Mutating an antibody Fv against a HalOD1 domain

The target is the HalOD1 output domain-containing protein from Haloarcula: MTTSSGGSEGFRVGAGESPGDAVLRCVAAEKGCEVLDLAPLQDTIDVHALDQLFEAPGVEALEFSYEGFDVSVEPDRIYLTEQQ

The starting Fv, numbered sequentially along each chain: VH: DVQLQESGPSLVKPSQTLSLTCSVTGDSITNNLWSWIRKFPGNRLEYMGFVNYLGYTLYNPSLKSRISITRDTSKNQYYLDLNSVTTEDTATYYCANNNFRYWGQGTLVTVSA VL: DIVLTQSPATLSVTPGNSVSLSCRASQSVSNKLHWYQQKSHESPRLLIKYASTLLSGIPSRFSGSGSGTDFTLSINSVETEDFGMYFCQQFKDESGTFGGGTKLEIK

Folding the sequences together gives this model.
């Protein structure tokens, strides 16, 4: 089982993809599961607020814990760091 | 269907604190980022800051230690406090949601002795 | 602070003609620029986010272009409902600076 991830360069947020959907996609890929197998992201963070946060002045990143990862969301990238 | 309404005094004396309330209907303030913007005489707009759904704030540096934006989720309201006002703080104050689709009607606050 | 300079200050146009409004930033804001419309006696309305992304419900005659320091809002075939003030806003930093606005008025 590889421990490599997009941690060094991050995972790119796709064209037309919301940051919330990108988090789900990236975490599911790292866990080797389907998005439907994940806990609802809404239970951890307001997905609508996450998607709109980067449209506010001066917001560069948001960090939270989800599904055993420390997640850092930037406008165009997601970083995942596996929690010990 | 989201509606925002500013309320508070229309006249404040210099050196006092300007306090405004934004009442939100049609959405919960736990769902968005909620901002204050003001429009000075002469049509100049100034972004003041936001409070997010977790209570974190980020302010325009020009307002630094004078500004406080807070919320009360049980009343579905958020608030502006601007300390130590001067006549230069006379403006129309707007509340707005962070997606900038919904704005209040604005309330004129005059700072005068 | 990042300064946004909008030009012209006033633009008189006959309905049916097309116009372009300029917003120039004092330093690069990448694509982190919004465009707003404010008609008389109304609150501002967001038209375009991220310099070029038209919001749902905004007529397709509106478009935005540019990146870095030079930005343009274009209105093809201006309609009478389009008259009012237009503002740009940068959201790269916490100041969230607005431009001084362009007044679009009937000729």
């Amino acid at each position: 089982m590889t421990t490599s991830s997009g941690g060094s360069e991050g995972f790119r947020v796709g064209a037309g993809e919301s940051p919330g959907d990108a988090v789900l996609r990236c975490v599911a890929a790292e866990k080797g599961c389907e998005v439907l197998d994940l806990a609802p992201l809404q239970d951890t963070i307001d997905v609508h607020a996450l998607d709109q946060l980067f449209e506010a002045p001066g917001v560069e990143a948001l960090e939270f814990s989800y599904e055993g990862f420390d997640v850092s969301v930037e406008p165009d990238r997601i970083y995942l760091t596996e929690q010990q | 269907d989201v509606q925002l309404q500013e309320s508070g005094p229309s006249l404040v004396k210099p050196s006092q604190t300007l306090s405004l309330t934004c009442s939100v209907t049609g959405d919960s303030i736990t769902n968005n980022l909620w901002s204050w913007i003001r429009k000075f005489p002469g049509n100049r707009l100034e972004y003041m800051g936001f409070v997010n759904y977790l209570g974190y704030t980020l302010y325009n540096p020009s307002l630094k230690s004078r500004i406080s934006i807070t919320r009360d989720t049980s009343k579905n309201q958020y608030y502006l406090d601007l300390n130590s006002v001067t006549t230069e703080d006379t403006a129309t104050y707007y509340c707005a949601n962070n997606n900038f689709r919904y704005w209040g009607q604005g309330t004129l606050v005059t700072v005068s002795a | 602070d990042i300064v946004l300079t909008q030009s012209p200050a006033t633009l008189s146009v006959t309905p049916g003609n097309s116009v372009s409004l300029s917003c120039r930033a004092s330093q690069s804001v990448s694509n982190k620029l919004h465009w707003y419309q404010q008609k008389s006696h109304e609150s501002p309305r967001l038209l375009i986010k991220y310099a070029s992304t038209l919001l749902s419900g905004i007529p397709s005659r509106f478009s935005g272009s540019g990146s870095g320091t030079d930005f343009t809002l274009s209105i093809n075939s201006v309609e009478t409902e389009d008259f009012g003030m237009y503002f740009c806003q940068q959201f790269k930093d916490e100041s969230g600076t607005f431009g001084g606005g362009t007044k679009l008025e009937i000729k």

All structures and binding changes described here are computed predictions, not measurements.

1. VH N98S/F100R alters CDR-H3, where Asn98 rests against target Ala56 and Phe100 grazes Glu55 and Pro57. For this variant, binding probably deteriorates. The model cannot place the complex reliably, so the two mutations cannot be judged separately.

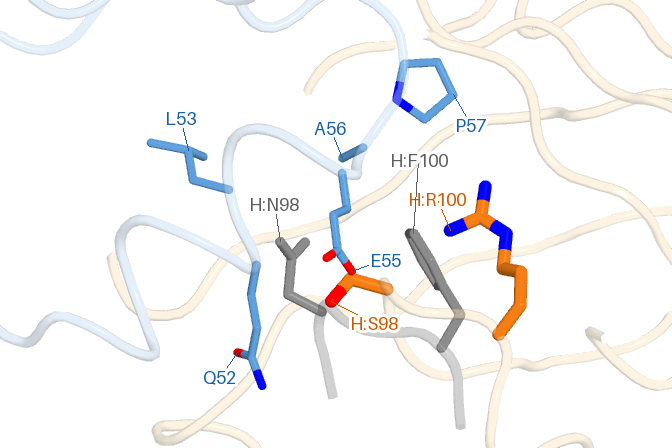
VH N98S/F100R near target Gln52, Glu55, Ala56 and Pro57, with old side chains gray, new ones orange and target residues blue. These views use one predicted model apiece and draw its polar contacts as dashes; only those that persist from model to model count as bonds in the text.

2. VH F50T replaces a CDR-H2 ring lying against target Ala56 and Val59. Built from the parent sequence, this variant is the weaker predicted binder. Its pose is uncertain, but small, polar threonine plausibly covers these nonpolar residues less well.

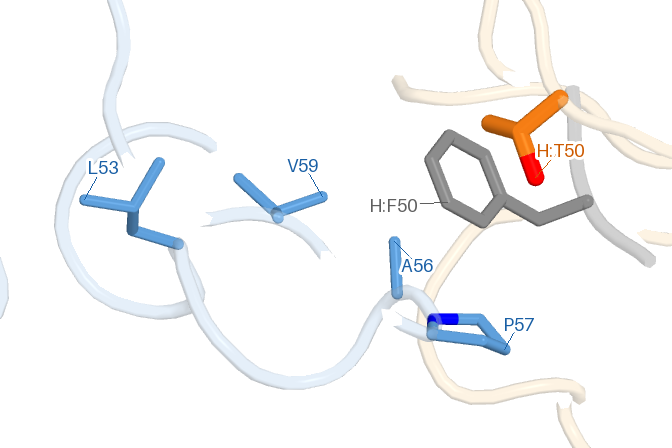
VH F50T with target Leu53, Ala56 and Val59.

3. VL Y50F/D93L/G96V changes Tyr50, which hydrogen-bonds to the target's Phe54 backbone and touches Glu55; Asp93, which pairs backbones with Gly58; and Gly96, which skims Pro57. The predicted grip loosens. No dependable pose emerges, and either the missing hydroxyl or the altered CDR-L3 could be responsible.

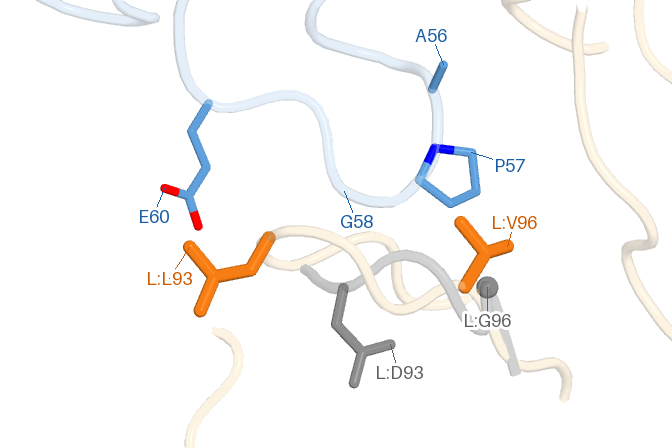
VL D93L/G96V laid onto the earlier design's pose, near target Pro57 and Gly58.

4. VH N99G removes a CDR-H3 side chain that leans on target Gln52. Binding probably improves, and this becomes the parent sequence. Gly99 only brushes Gln52 and Glu55, but VH Arg101 now meets Gln52 and forms a salt bridge with Glu55. A smaller residue may let the loop settle closer.

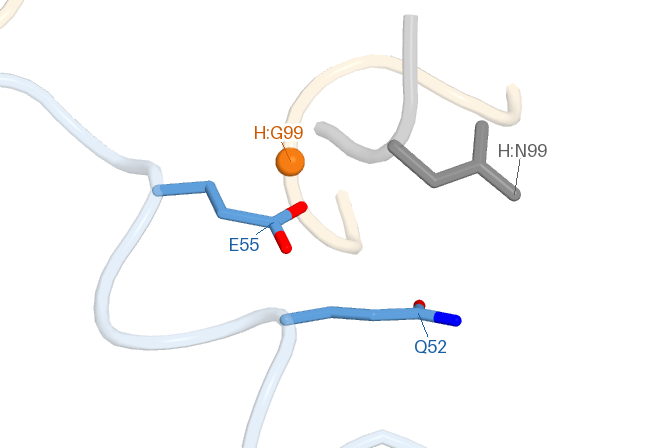
VH N99G with target Gln52 and Glu55.

5. VH N98L replaces an asparagine that now lightly touches target Ala49 and Gln52. Compared with the parent sequence, this is a far weaker predicted binder. The complex has no trustworthy pose; the amide may matter for loop shape or polar contacts that leucine cannot provide.

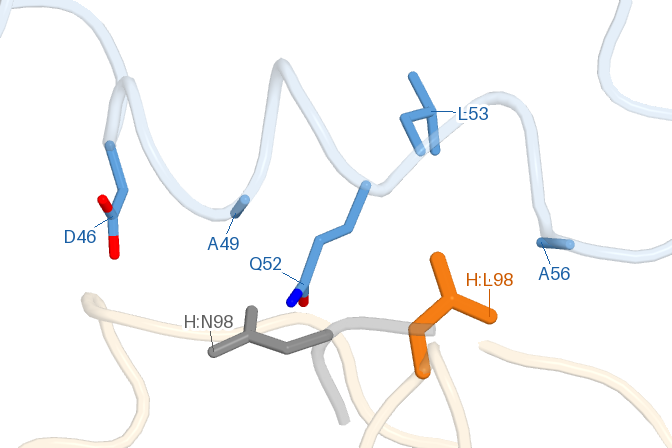
VH N98L with target Ala49, Gln52 and Ala56.

6. VL Q89L/E94T changes CDR-L3, where Gln89 grazes target Pro57 and Glu94 grazes Pro57 and Gly58. The modelled grip loosens sharply, and the placement becomes uncertain. Such faint original contacts do not explain so large a drop.

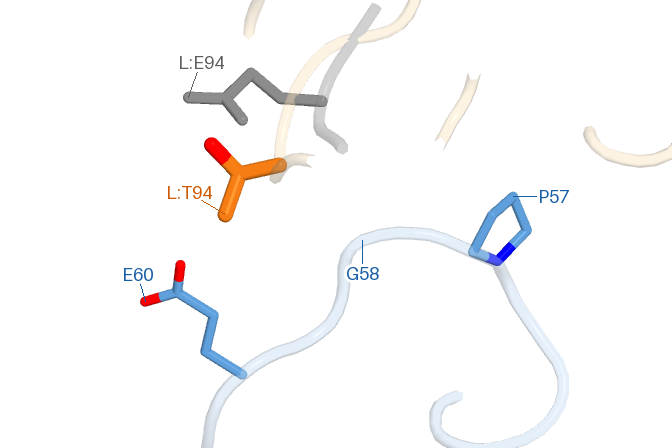
VL E94T with target Pro57, Gly58 and Glu60.

7. VH I29N/N52F changes a CDR-H1 and a CDR-H2 residue, neither in steady contact with the target. Binding probably improves greatly, giving a new parent sequence. Asn29 skims target Asp46, while Phe52 lies against Ala49 and Leu53. In VH, Leu33 gains Ala56, Phe50 gains Leu53 and Tyr53 hydrogen-bonds to the Asp46 backbone, although Asn31, Tyr53 and Arg101 lose packing against Asp46, Ile45 and Gln52, respectively. Covering the helix's nonpolar face with a ring is an attractive explanation, but both mutations may contribute.

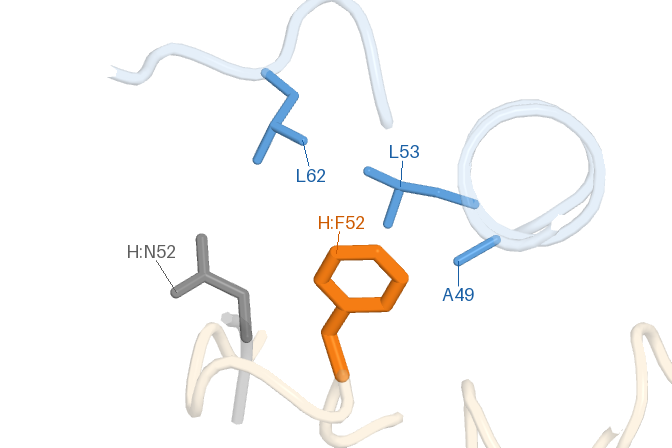
VH N52F with target Ala49, Leu53 and Leu62.

8. VH N32D/L58K comes together with VL D93G. Asn32 touches target Ala49, Leu58 covers Gly58 and Val59, and Asp93 pairs with the Gly58 backbone. The variant is predicted to be neither stronger nor weaker, so the parent sequence stays. Asp32 just reaches Gln52, while Lys58 and Gly93 keep their predecessors' contacts. VH Asn31 gains a hydrogen bond to Asp46 and VH Phe100 meets Ala56, without evident net benefit.

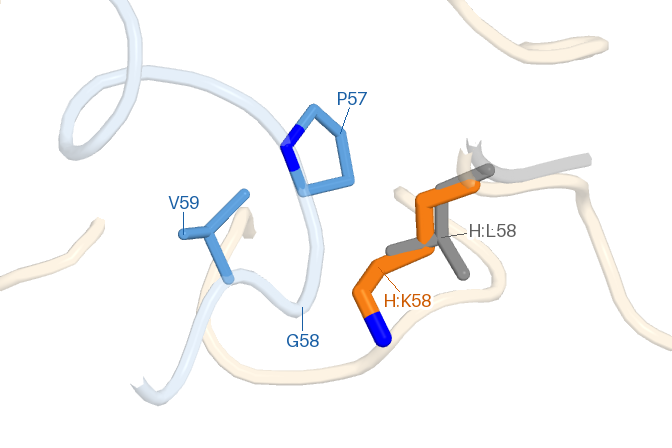
VH L58K with target Pro57, Gly58 and Val59.

9. VH G99S adds a small side chain where glycine brushes target Gln52 and Glu55. The predicted grip neither tightens nor loosens, and Gly99 is retained. Ser99 hydrogen-bonds to the Gln52 backbone and touches Glu55. Small size may matter more here than an extra bond, which must repay the cost of displacing water.

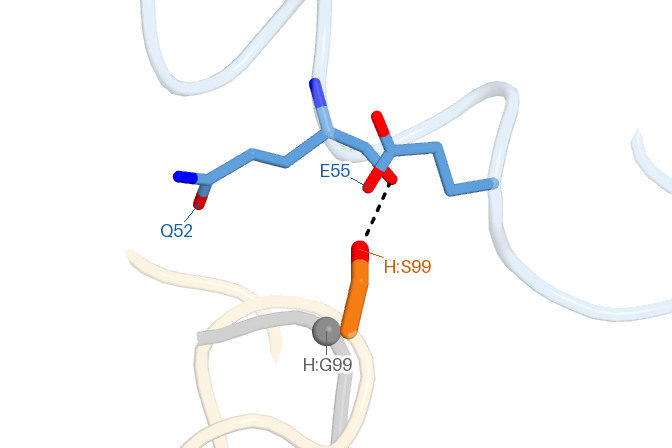
VH G99S with target Gln52 and Glu55.

10. VH N32D/W34R/L58K revisits Asn32, against target Ala49, and Leu58, against Gly58 and Val59, and also replaces Trp34, which has no steady target contact. Binding probably improves, and all three mutations enter the parent sequence. Asp32 hydrogen-bonds to Gln52, and VH Asn29 and Asn31 both hydrogen-bond to Asp46. Lys58 keeps only Gly58, and VH Leu33 loses Ala56. Arg34 stays off the target but might reposition CDR-H1 for these polar contacts; no variant tests it alone.

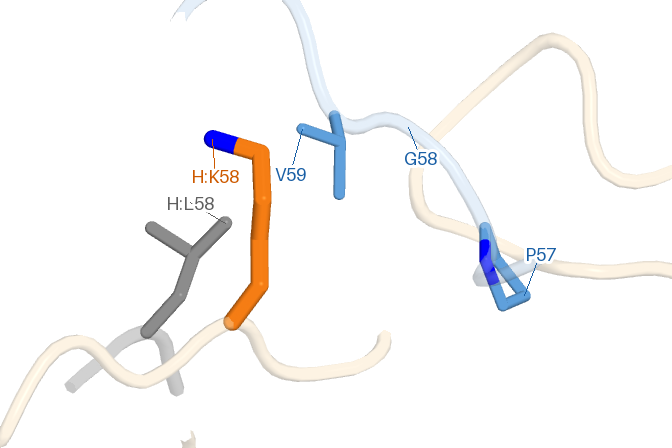
VH L58K beside target Pro57, Gly58 and Val59.

11. VH K58S shortens the side chain resting on target Gly58. The variant is expected to bind about as well as the parent sequence, which keeps Lys58. Ser58 merely skims Pro57, VL His34 gains packing against Glu55, and VH Asn98 loses a hydrogen bond to Gln52. This position appears tolerant of both size and charge.

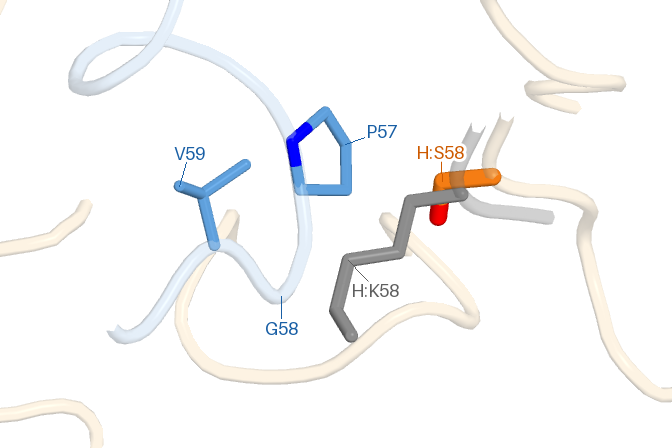
VH K58S with target Pro57, Gly58 and Val59.

12. VH F50I/F52V replaces two rings: Phe50 covers target Leu53, Ala56 and Val59, and Phe52 covers Ala49, Leu53 and Leu62. The computed grip loosens greatly. Ile50 retains only Ala56 and Val52 only Leu53. The hydrogen bonds from VH Asn29 and Tyr53 to Asp46 also disappear, as does Asp32's packing against Gln52. These branched side chains are hydrophobic but seemingly too short to span the patch.

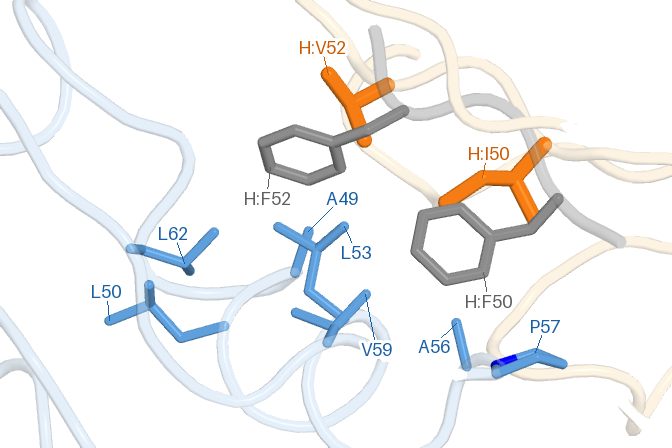
VH F50I/F52V with target Ala49, Leu53, Ala56, Val59 and Leu62.

13. VH F50L/N98L/F100Y changes Phe50, over target Leu53, Ala56 and Val59; Asn98, hydrogen-bonded to Gln52; and Phe100, against Ala56 and Pro57. Binding probably deteriorates. Leu50 keeps only Leu53, Leu98 grazes Pro57, and Tyr100 shifts to Gln52. VH Arg101 loses its Glu55 salt bridge, although VH Tyr56 gains Val59 and VL Lys49 gains packing against Glu55. Reduced nonpolar coverage and lost polar bonds could both contribute, consistent with earlier changes at VH 50 and 98.

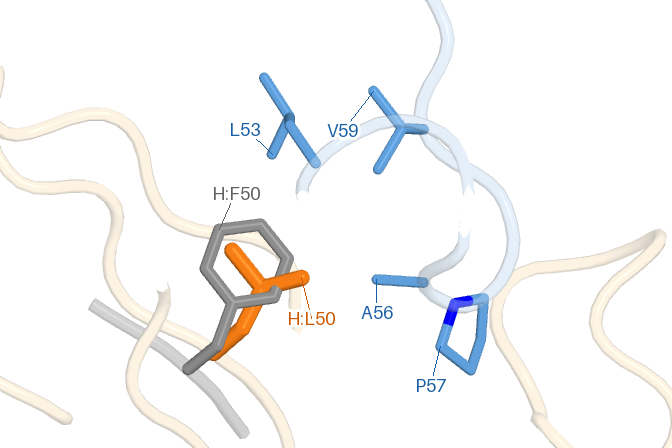
VH F50L with target Leu53, Ala56 and Val59.

14. VL D93G, now alone, removes the side chain of the residue that pairs backbones with target Gly58. This variant is the stronger predicted binder and becomes the parent sequence. The backbone bond survives, and VL His34 gains packing against Glu55. Glycine may ease the loop's fit or remove a charge near an acidic target. The same mutation was part of the neutral eighth variant, so its benefit may depend on the surrounding sequence.

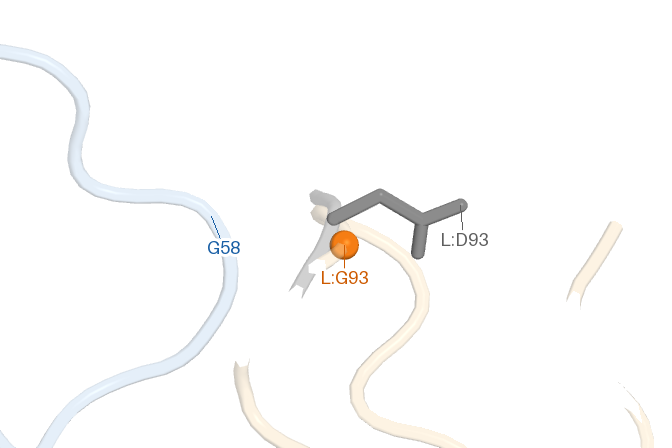
VL D93G with target Gly58.

15. VH F52M puts a flexible chain in place of the ring covering target Ala49, Leu53 and Leu62. The predicted grip loosens. Met52 keeps Ala49 and Leu53 and reaches Asp46, but loses Leu62. VH Leu54 gains contacts with Ile45 and Asp46, while VH Asn29 and Asn31 lose their hydrogen bonds to Asp46. A rigid ring probably fills this patch better and helps hold CDR-H1 in register.

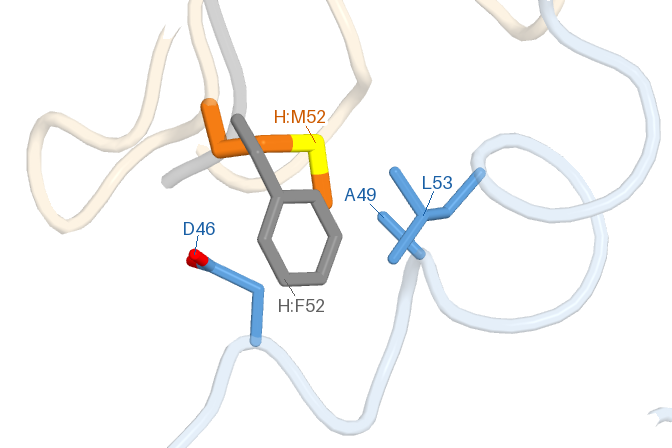
VH F52M near target Asp46, Ala49 and Leu53, with the old binder laid onto the new pose.

The best design overall is the fourteenth variant, carrying VH I29N/N32D/W34R/N52F/L58K/N99G and VL D93G. It has a confidently modelled interface and is predicted to bind far better than the starting Fv.

Its sequence is: VH: DVQLQESGPSLVKPSQTLSLTCSVTGDSNTNDLRSWIRKFPGNRLEYMGFVFYLGYTKYNPSLKSRISITRDTSKNQYYLDLNSVTTEDTATYYCANNGFRYWGQGTLVTVSA VL: DIVLTQSPATLSVTPGNSVSLSCRASQSVSNKLHWYQQKSHESPRLLIKYASTLLSGIPSRFSGSGSGTDFTLSINSVETEDFGMYFCQQFKGESGTFGGGTKLEIK

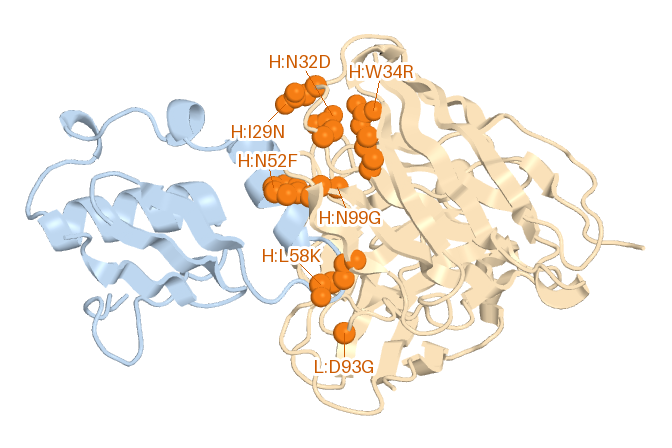
The whole final complex, with the target pale blue, the binder pale orange and side chains that differ from the start as orange spheres.

For this target, the predictions favor an aromatic center with a polar rim. VH Phe50 and Phe52 cover target Ala49, Leu53, Ala56, Val59 and Leu62, while VH Tyr47, VH Phe100 and VL Phe91 surround Pro57. At the rim, hydrogen-bonding side chains suit target Asp46 (VH Asn29, Asn31 and Tyr53) and Gln52 (VH Asp32 and Asn98). VL Lys49 and Lys32 supply positive charges for Glu55 and Asp76. VL Tyr50 and His34 bond to the target backbone at Phe54 and Glu55, and VL Phe91 and Gly93 pair with it at Gly58.

The predictions also favor a small residue at VH 99 and glycine at VL 93, and leave VH 58 fairly free. They argue against giving up the ring at VH 50 or 52, even for another hydrophobic side chain, and against leucine at VH 98. Changing several VL interface residues at once also calls for caution, even where their contacts look slight.